# Nanobody substitutions against a Xanthobacter anti-sigma factor antagonist

The site on this anti-sigma factor antagonist from Xanthobacter posed a problem of mixed chemistry. Histidine, arginine, lysine and glutamine lay among valines and a leucine, on a surface assembled from helices, strands and loops. A binder had to cover the nonpolar patches while supplying partners for any polar groups it took away from water.

Target sequence: MKIEKKSLGPDLVLVVLDGRLDIGGAAQVEPEFKAACAEAQVLLVDLSGTPFMASIGIRLLLAGAKGLHRKGGVMRLFACDPQVEKVLRATGVDQLVSIYGTRDEALAVAGVSPASPTAT

Starting nanobody (VHH) sequence: QVQLVESGGGLVQPGGSLRLSCAASRSISSFSSVGWYRQAPGKERESVASHFRGGLILYADSVKGRFTISRDNAKNTVYLQMNSLKPEDTAVYYCTTLGENRARASWGQGTQVTVSS

Here is the predicted structure of the unmutated complex.
């Protein structure tokens, strides 16, 4: 399991997850994933490379999304494997985060307007 | 663009209750979420309660069991019932909405809630 974090703007962060988000995968990416959530107001998560997601992976995403929501931020998922998307919808994660088909769709909605993100 | 007007704030004793209202200038049924944030002096803004279109309701841990969010789509109004108020609930409370695409959060001007012994 690999993670790449990329800043696309002052409060816009892209995370790319590549591999299985099982017990081992979630443990490998958790520190950097949590750091990305802490620095972002808008977190884009590319799931195109994630063919499987266990309950621990769902909990990792949900914890990040709740932390973002607490500070007025948002998490956006895109390019989900159909089975991963089915699980995310069945568990209700999609109520808290938006799921998009493509990166361009997820980026087109950039512009959640935080009033002042400097006092985290 | 939606305009949000909060009301119902004020000064209350510990243990007291207040009901906040948020009137929206447009239908709230189309938003992905409606909710309340608060900011106390010297603290970061935090989510208090949120009501998502799919029926999910989230509360801050500090207010669970004391605060209740509700909405009336016909009146374009969001409510926050605050019971058993504590001094640490003192803050400016903001009504918020987040659109379908989550691109544009709207915020009200805020209403002051002061809980003093």

Residues are numbered sequentially along each chain, without an antibody numbering scheme. All structures were computer models, and every effect on binding was a prediction from those models rather than a measurement.

In the starting complex, the binder's Y37, S47 and S50 hydrogen-bonded to target H69. Binder F52 rested against target H69 and L96, and binder L56 met target Q95. In CDR3, R102 reached target V74, R76 and the stretch from Q95 to S98, while N101 and A103 lay against target V109. Each variant was built from and compared with the baseline, meaning the best design up to that point.

## L56I

L56I, in CDR2, was predicted to be deleterious. The leucine had lain against target Q95 and hydrogen-bonded to it through its own backbone, whereas the isoleucine variant could not be placed reliably on the target. The two side chains are equally large and similarly hydrophobic, so shape was the likely issue: isoleucine branches next to the backbone and may have fitted less well beside Q95.

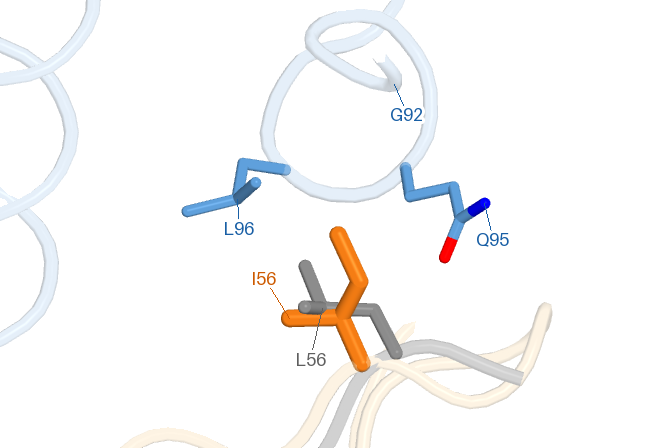
L56I beside target G92, Q95 and L96, with the old side chain in gray, the new one in orange and target residues in blue. The close-ups each come from a single predicted structure, whose polar contacts are dashed; some don't hold up in repeat predictions, and the text doesn't count them.

## G54S/L58G

The CDR2 pair G54S/L58G came out behind in the prediction. Binder G54 had only grazed target Q95, and L58 had made light contact with target K66, H69 and L96. The variant had no dependable binding geometry. Removing one glycine and introducing another could have altered the loop's preferred shape, but the two effects could not be separated.

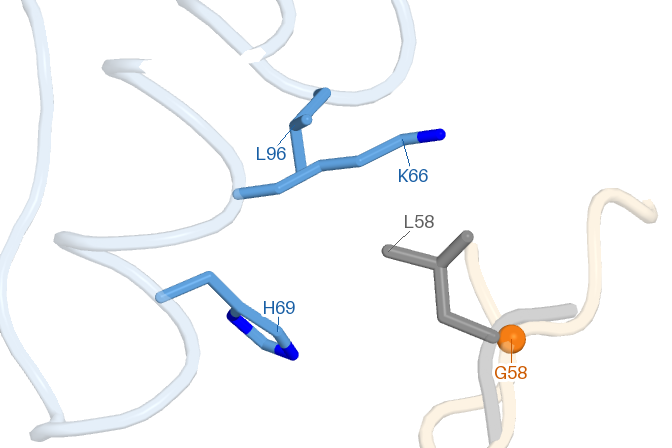
L58G near target K66, H69 and L96, with the variant overlaid on the earlier design's pose.

## A103P

A103P, in CDR3, was predicted to be beneficial and became the baseline. The alanine had sat against helical target V109; the proline sat against neighboring A110, and the binder shifted its pose. Binder Y37 gained a hydrogen bond to target H69, and binder R104 came to rest on target V42. In exchange, binder N101 lost its backbone hydrogen bond to target Y100, and binder R102 left target V97.

Proline restricts the backbone and offers a compact nonpolar ring, so it may have held CDR3 in a shape that suited the end of this helix. The benefit could also have come from the wider rearrangement.

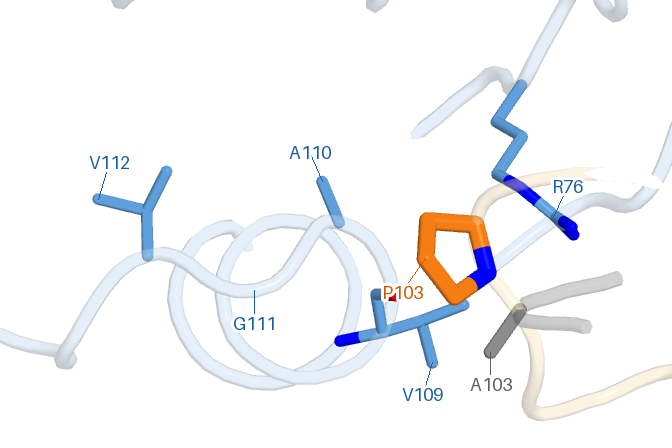
A103P with target R76 and V109 through V112.

## S50R

The prediction put S50R far behind the baseline. This CDR2 serine had hydrogen-bonded to target H69, and with arginine in its place no convincing complex emerged. Binder Y37, S47 and F52 also surrounded that histidine, which probably left room for a hydroxyl but not for a long, charged side chain.

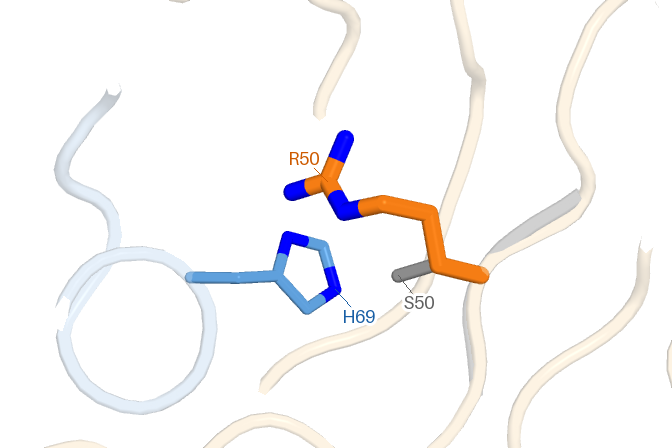
S50R near target H69, with the variant superimposed on the earlier design's pose.

## L56T/L98T

L56T/L98T was predicted to be strongly deleterious. Binder L56 had contacted target Q95, and binder L98, in CDR3, had covered V74 on a target strand. With both changed, the binder's position became uncertain. Threonine is shorter and more polar than leucine, so lost nonpolar contact was a plausible cause, although either site could have been responsible.

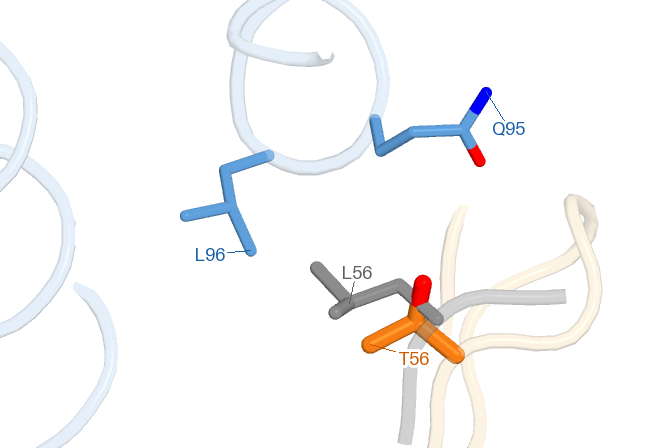
L56T alongside target Q95 and L96.

## S50Y/P103D

S50Y/P103D also came out far behind in the prediction. It removed the CDR2 serine that bonded to target H69 and the CDR3 proline that touched target A110, and it yielded no trustworthy pose. Tyrosine retains a hydroxyl but carries it on a bulky ring, consistent with the crowding suggested for arginine. Aspartate would have brought a charge to a nonpolar contact. Neither explanation was tested separately.

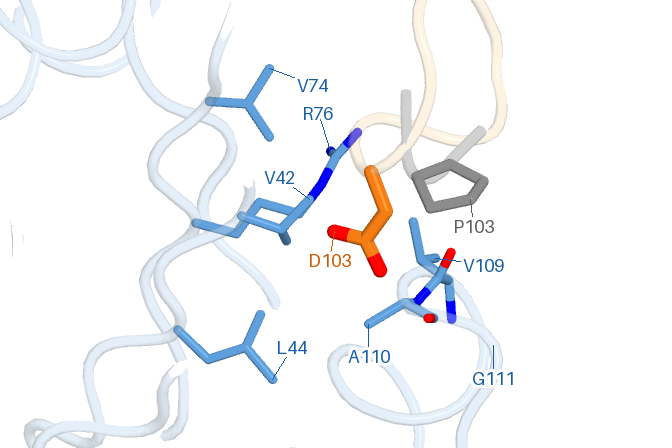
P103D among target V42, R76, V109 and A110, with the variant overlaid on the earlier design's pose.

## F52W/R102L

For F52W/R102L, the predicted effect was severely deleterious. In CDR2, F52 had bridged target H69 and L96; in CDR3, R102 by now contributed a backbone hydrogen bond to target R76. The variant could not be docked with confidence. Tryptophan may have been too large for the phenylalanine's space, or leucine may have disturbed CDR3, even though its backbone could in principle make the same bond.

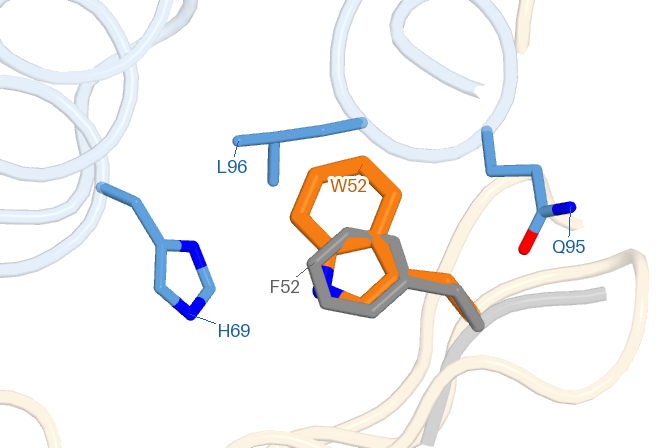
F52W next to target H69, Q95 and L96.

## E100D/R102Q

E100D/R102Q came out ahead in the prediction, and both CDR3 substitutions were carried forward. Binder D100 kept the backbone hydrogen bonds that E100 had made to target R76 and Y100, and added a hydrogen bond to target S98. Binder Q102 preserved the backbone bond to target R76. Elsewhere, binder G99 gained its own backbone bond to R76, and framework W107 settled against target G72.

The shorter aspartate may have placed its carboxylate better for the serine hydroxyl, while glutamine removed a positive charge near a target arginine. The gain belonged to the pair, since neither change was made alone.

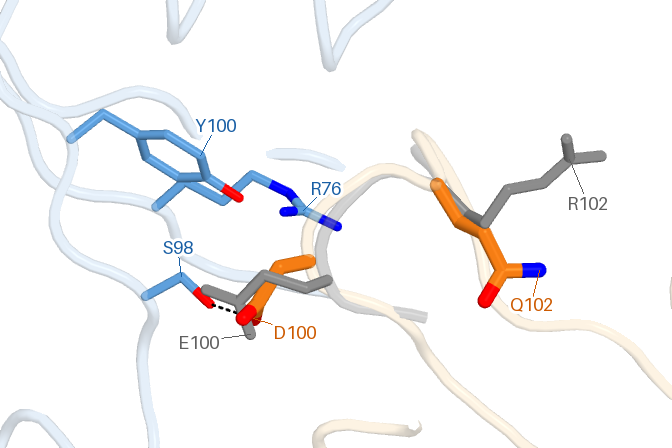
E100D/R102Q with target R76, S98 and Y100.

## L56G

L56G was predicted to be highly deleterious. The glycine still formed a main-chain hydrogen bond with the backbone of target Q95, but the leucine's side-chain contact with Q95 was gone. Keeping a hydrogen bond was therefore not enough. Together with the isoleucine and threonine variants, this suggested that leucine's particular shape mattered, though glycine may also have loosened CDR2.

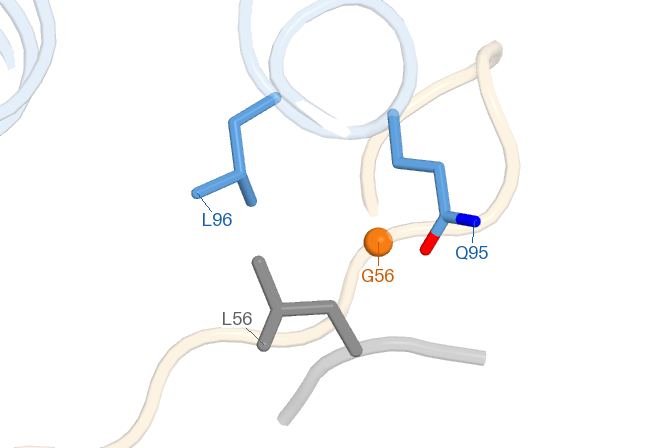
L56G beside target Q95 and L96.

## D100I/R104E

The CDR3 combination D100I/R104E fell far behind in the prediction. Binder D100 had bonded to target R76, S98 and Y100, while binder R104 had lain against target V42 and hydrogen-bonded to the backbone of target P10. No reliable arrangement was found for the variant. Isoleucine has no side-chain group to bond with S98, and glutamate cannot ordinarily donate a hydrogen bond to a backbone carbonyl as arginine does. Either loss might have contributed.

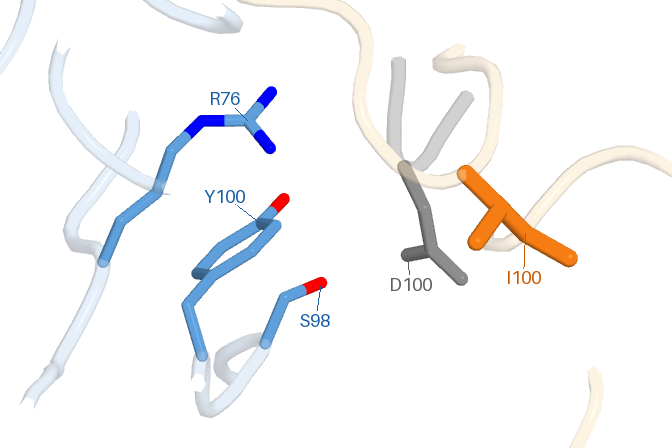
D100I near target R76, S98 and Y100, with the variant superimposed on the earlier design's pose.

## L58V

On its own, L58V was predicted to be deleterious. The CDR2 leucine had brushed target H69 and L96, whereas valine made no persistent contact with the target. Binder L56 picked up contact with target L96, but this did not compensate. The extra reach of leucine may have helped close the edge of the interface.

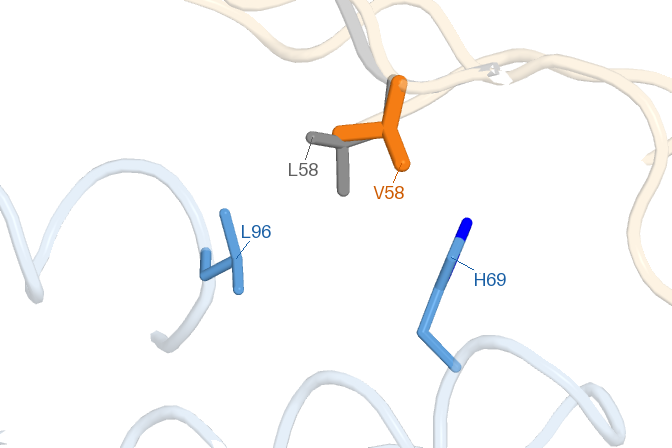
L58V near target H69 and L96.

## S32K/A105R

S32K/A105R was predicted to be beneficial and became the new baseline. Neither S32 in CDR1 nor A105 in CDR3 had held a lasting contact with the target. Binder K32 now hydrogen-bonded to the backbone of target D94 and Q95 and lay along target V97. Binder R105 bonded to target H69 and to the backbone of G72, and also rested against that glycine.

Both long side chains apparently bridged gaps that the short ones could not. Carbonyls at helix ends and in loops often lack partners within their own protein, making them suitable acceptors for lysine and arginine. How the benefit divided between the substitutions remained unknown.

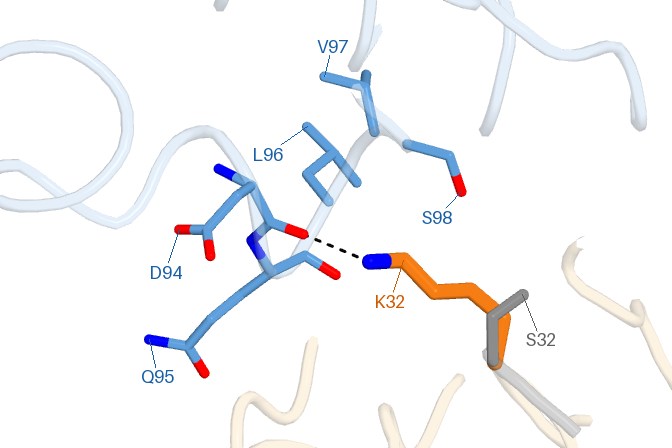
S32K alongside target D94 through S98.

## F52G

F52G left the design far behind in the prediction. The CDR2 phenylalanine had covered target H69 and L96, and glycine engaged neither. The losses spread: binder S50 no longer bonded to target H69, and binder K32 and L56 both lost their hydrogen bonds to target Q95. Binder L58 came into closer contact with H69 without rescuing the design. The aromatic ring thus seemed to position its polar neighbors as well as cover nonpolar surface.

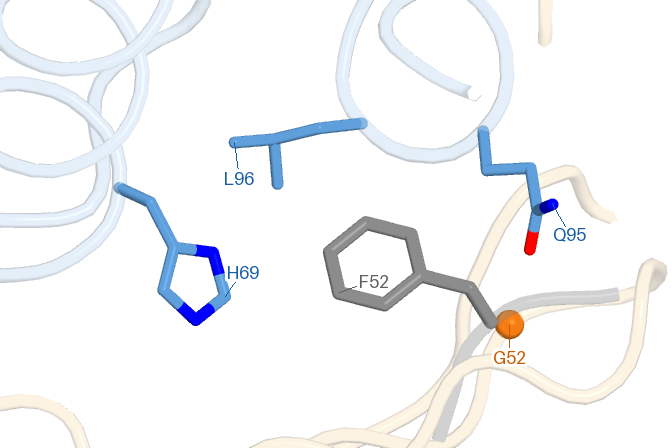
F52G with target H69, Q95 and L96.

## P103K

The predicted effect of P103K was deleterious. Lysine touched target A110 just as proline had, so the contacts did not explain the result. Loss of proline's backbone restraint in CDR3 was one possibility, in keeping with the poorer predictions for alanine and for the aspartate-containing variant.

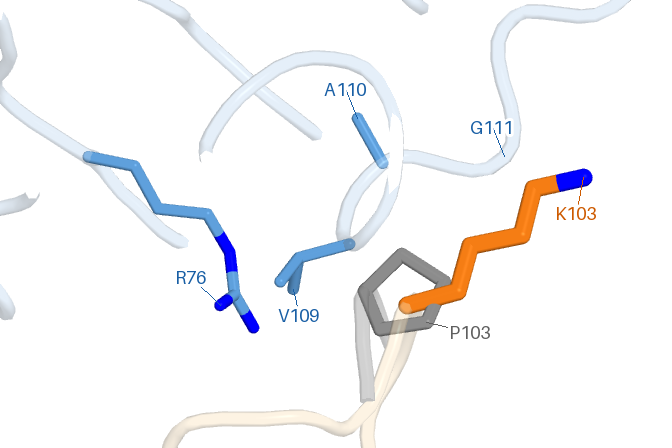
P103K near target R76, V109, A110 and G111.

## L58A

L58A was predicted to be strongly deleterious. Although the leucine had touched target H69 and L96 only lightly, the alanine variant had no well-defined placement. Such slight contacts hardly accounted for so large an effect. Every variant that shortened this side chain fared worse, so L58 may also have supported the shape of CDR2.

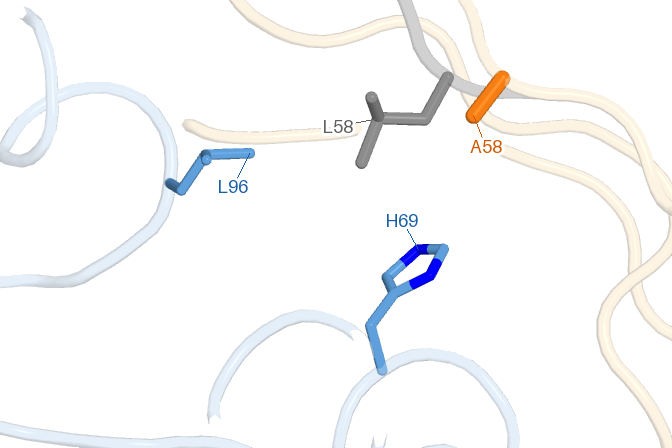
L58A beside target H69 and L96.

## R105H

R105H, in CDR3, was predicted to be neutral, and the baseline kept arginine. Histidine retained both the hydrogen bond to the backbone of target G72 and the close contact with that residue. It lost arginine's bond to target H69, and binder S47 lost its bond to H69 too. This suggested that engaging G72 mattered more at this position than adding another partner for H69.

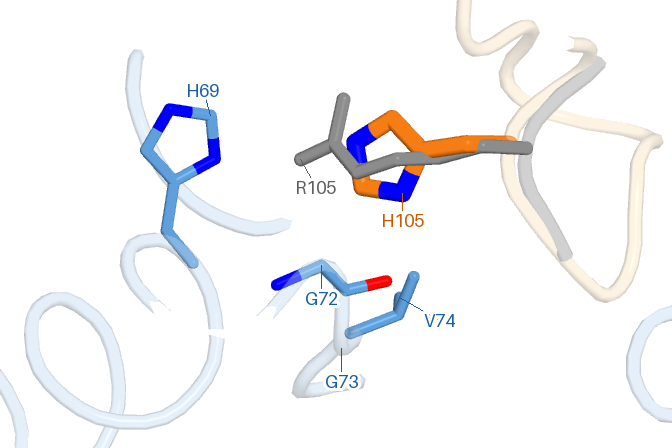
R105H with target H69, G72, G73 and V74.

## The resulting design and what the site favored

The best design was S32K/E100D/R102Q/A103P/A105R. It came out far ahead of the starting nanobody in the prediction, with moderate confidence in its modelled interface.

Final sequence: QVQLVESGGGLVQPGGSLRLSCAASRSISSFKSVGWYRQAPGKERESVASHFRGGLILYADSVKGRFTISRDNAKNTVYLQMNSLKPEDTAVYYCTTLGDNQPRRSWGQGTQVTVSS

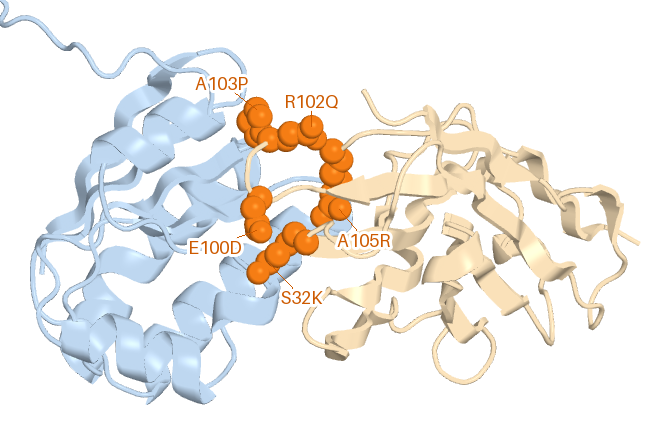
The whole final complex, with the target in pale blue, the binder in pale orange and side chains that differ from the start as orange spheres.

Around target H69, Q95 and L96, the predictions favored preserving the original CDR2: a small hydrogen-bonding serine at binder position 50, phenylalanine at 52, and leucines at 56 and 58. Framework Y37, S47 and W107 completed the contact with target H69, R70 and G72, although they were never varied.

In CDR3, the favored arrangement had binder L98 over target V74 and the backbone of G99, D100 and Q102 bonded to target R76. It combined a short acidic side chain at binder 100 for target S98, proline at 103 against target A110, and arginine at 104 reaching target P10 and V42. Donors able to reach the target's backbone were favored as a pair: lysine at binder 32 for D94 and Q95, and arginine at 105 for G72, where histidine served about as well.

The predictions argued against bulk at binder position 50, removal of the ring at 52, shortened or β-branched replacements for L56 and L58, and loss of P103. Tryptophan at 52, threonine at 98, isoleucine at 100, leucine at 102 and glutamate at 104 were disfavored only within pairs, so their individual costs remained uncertain.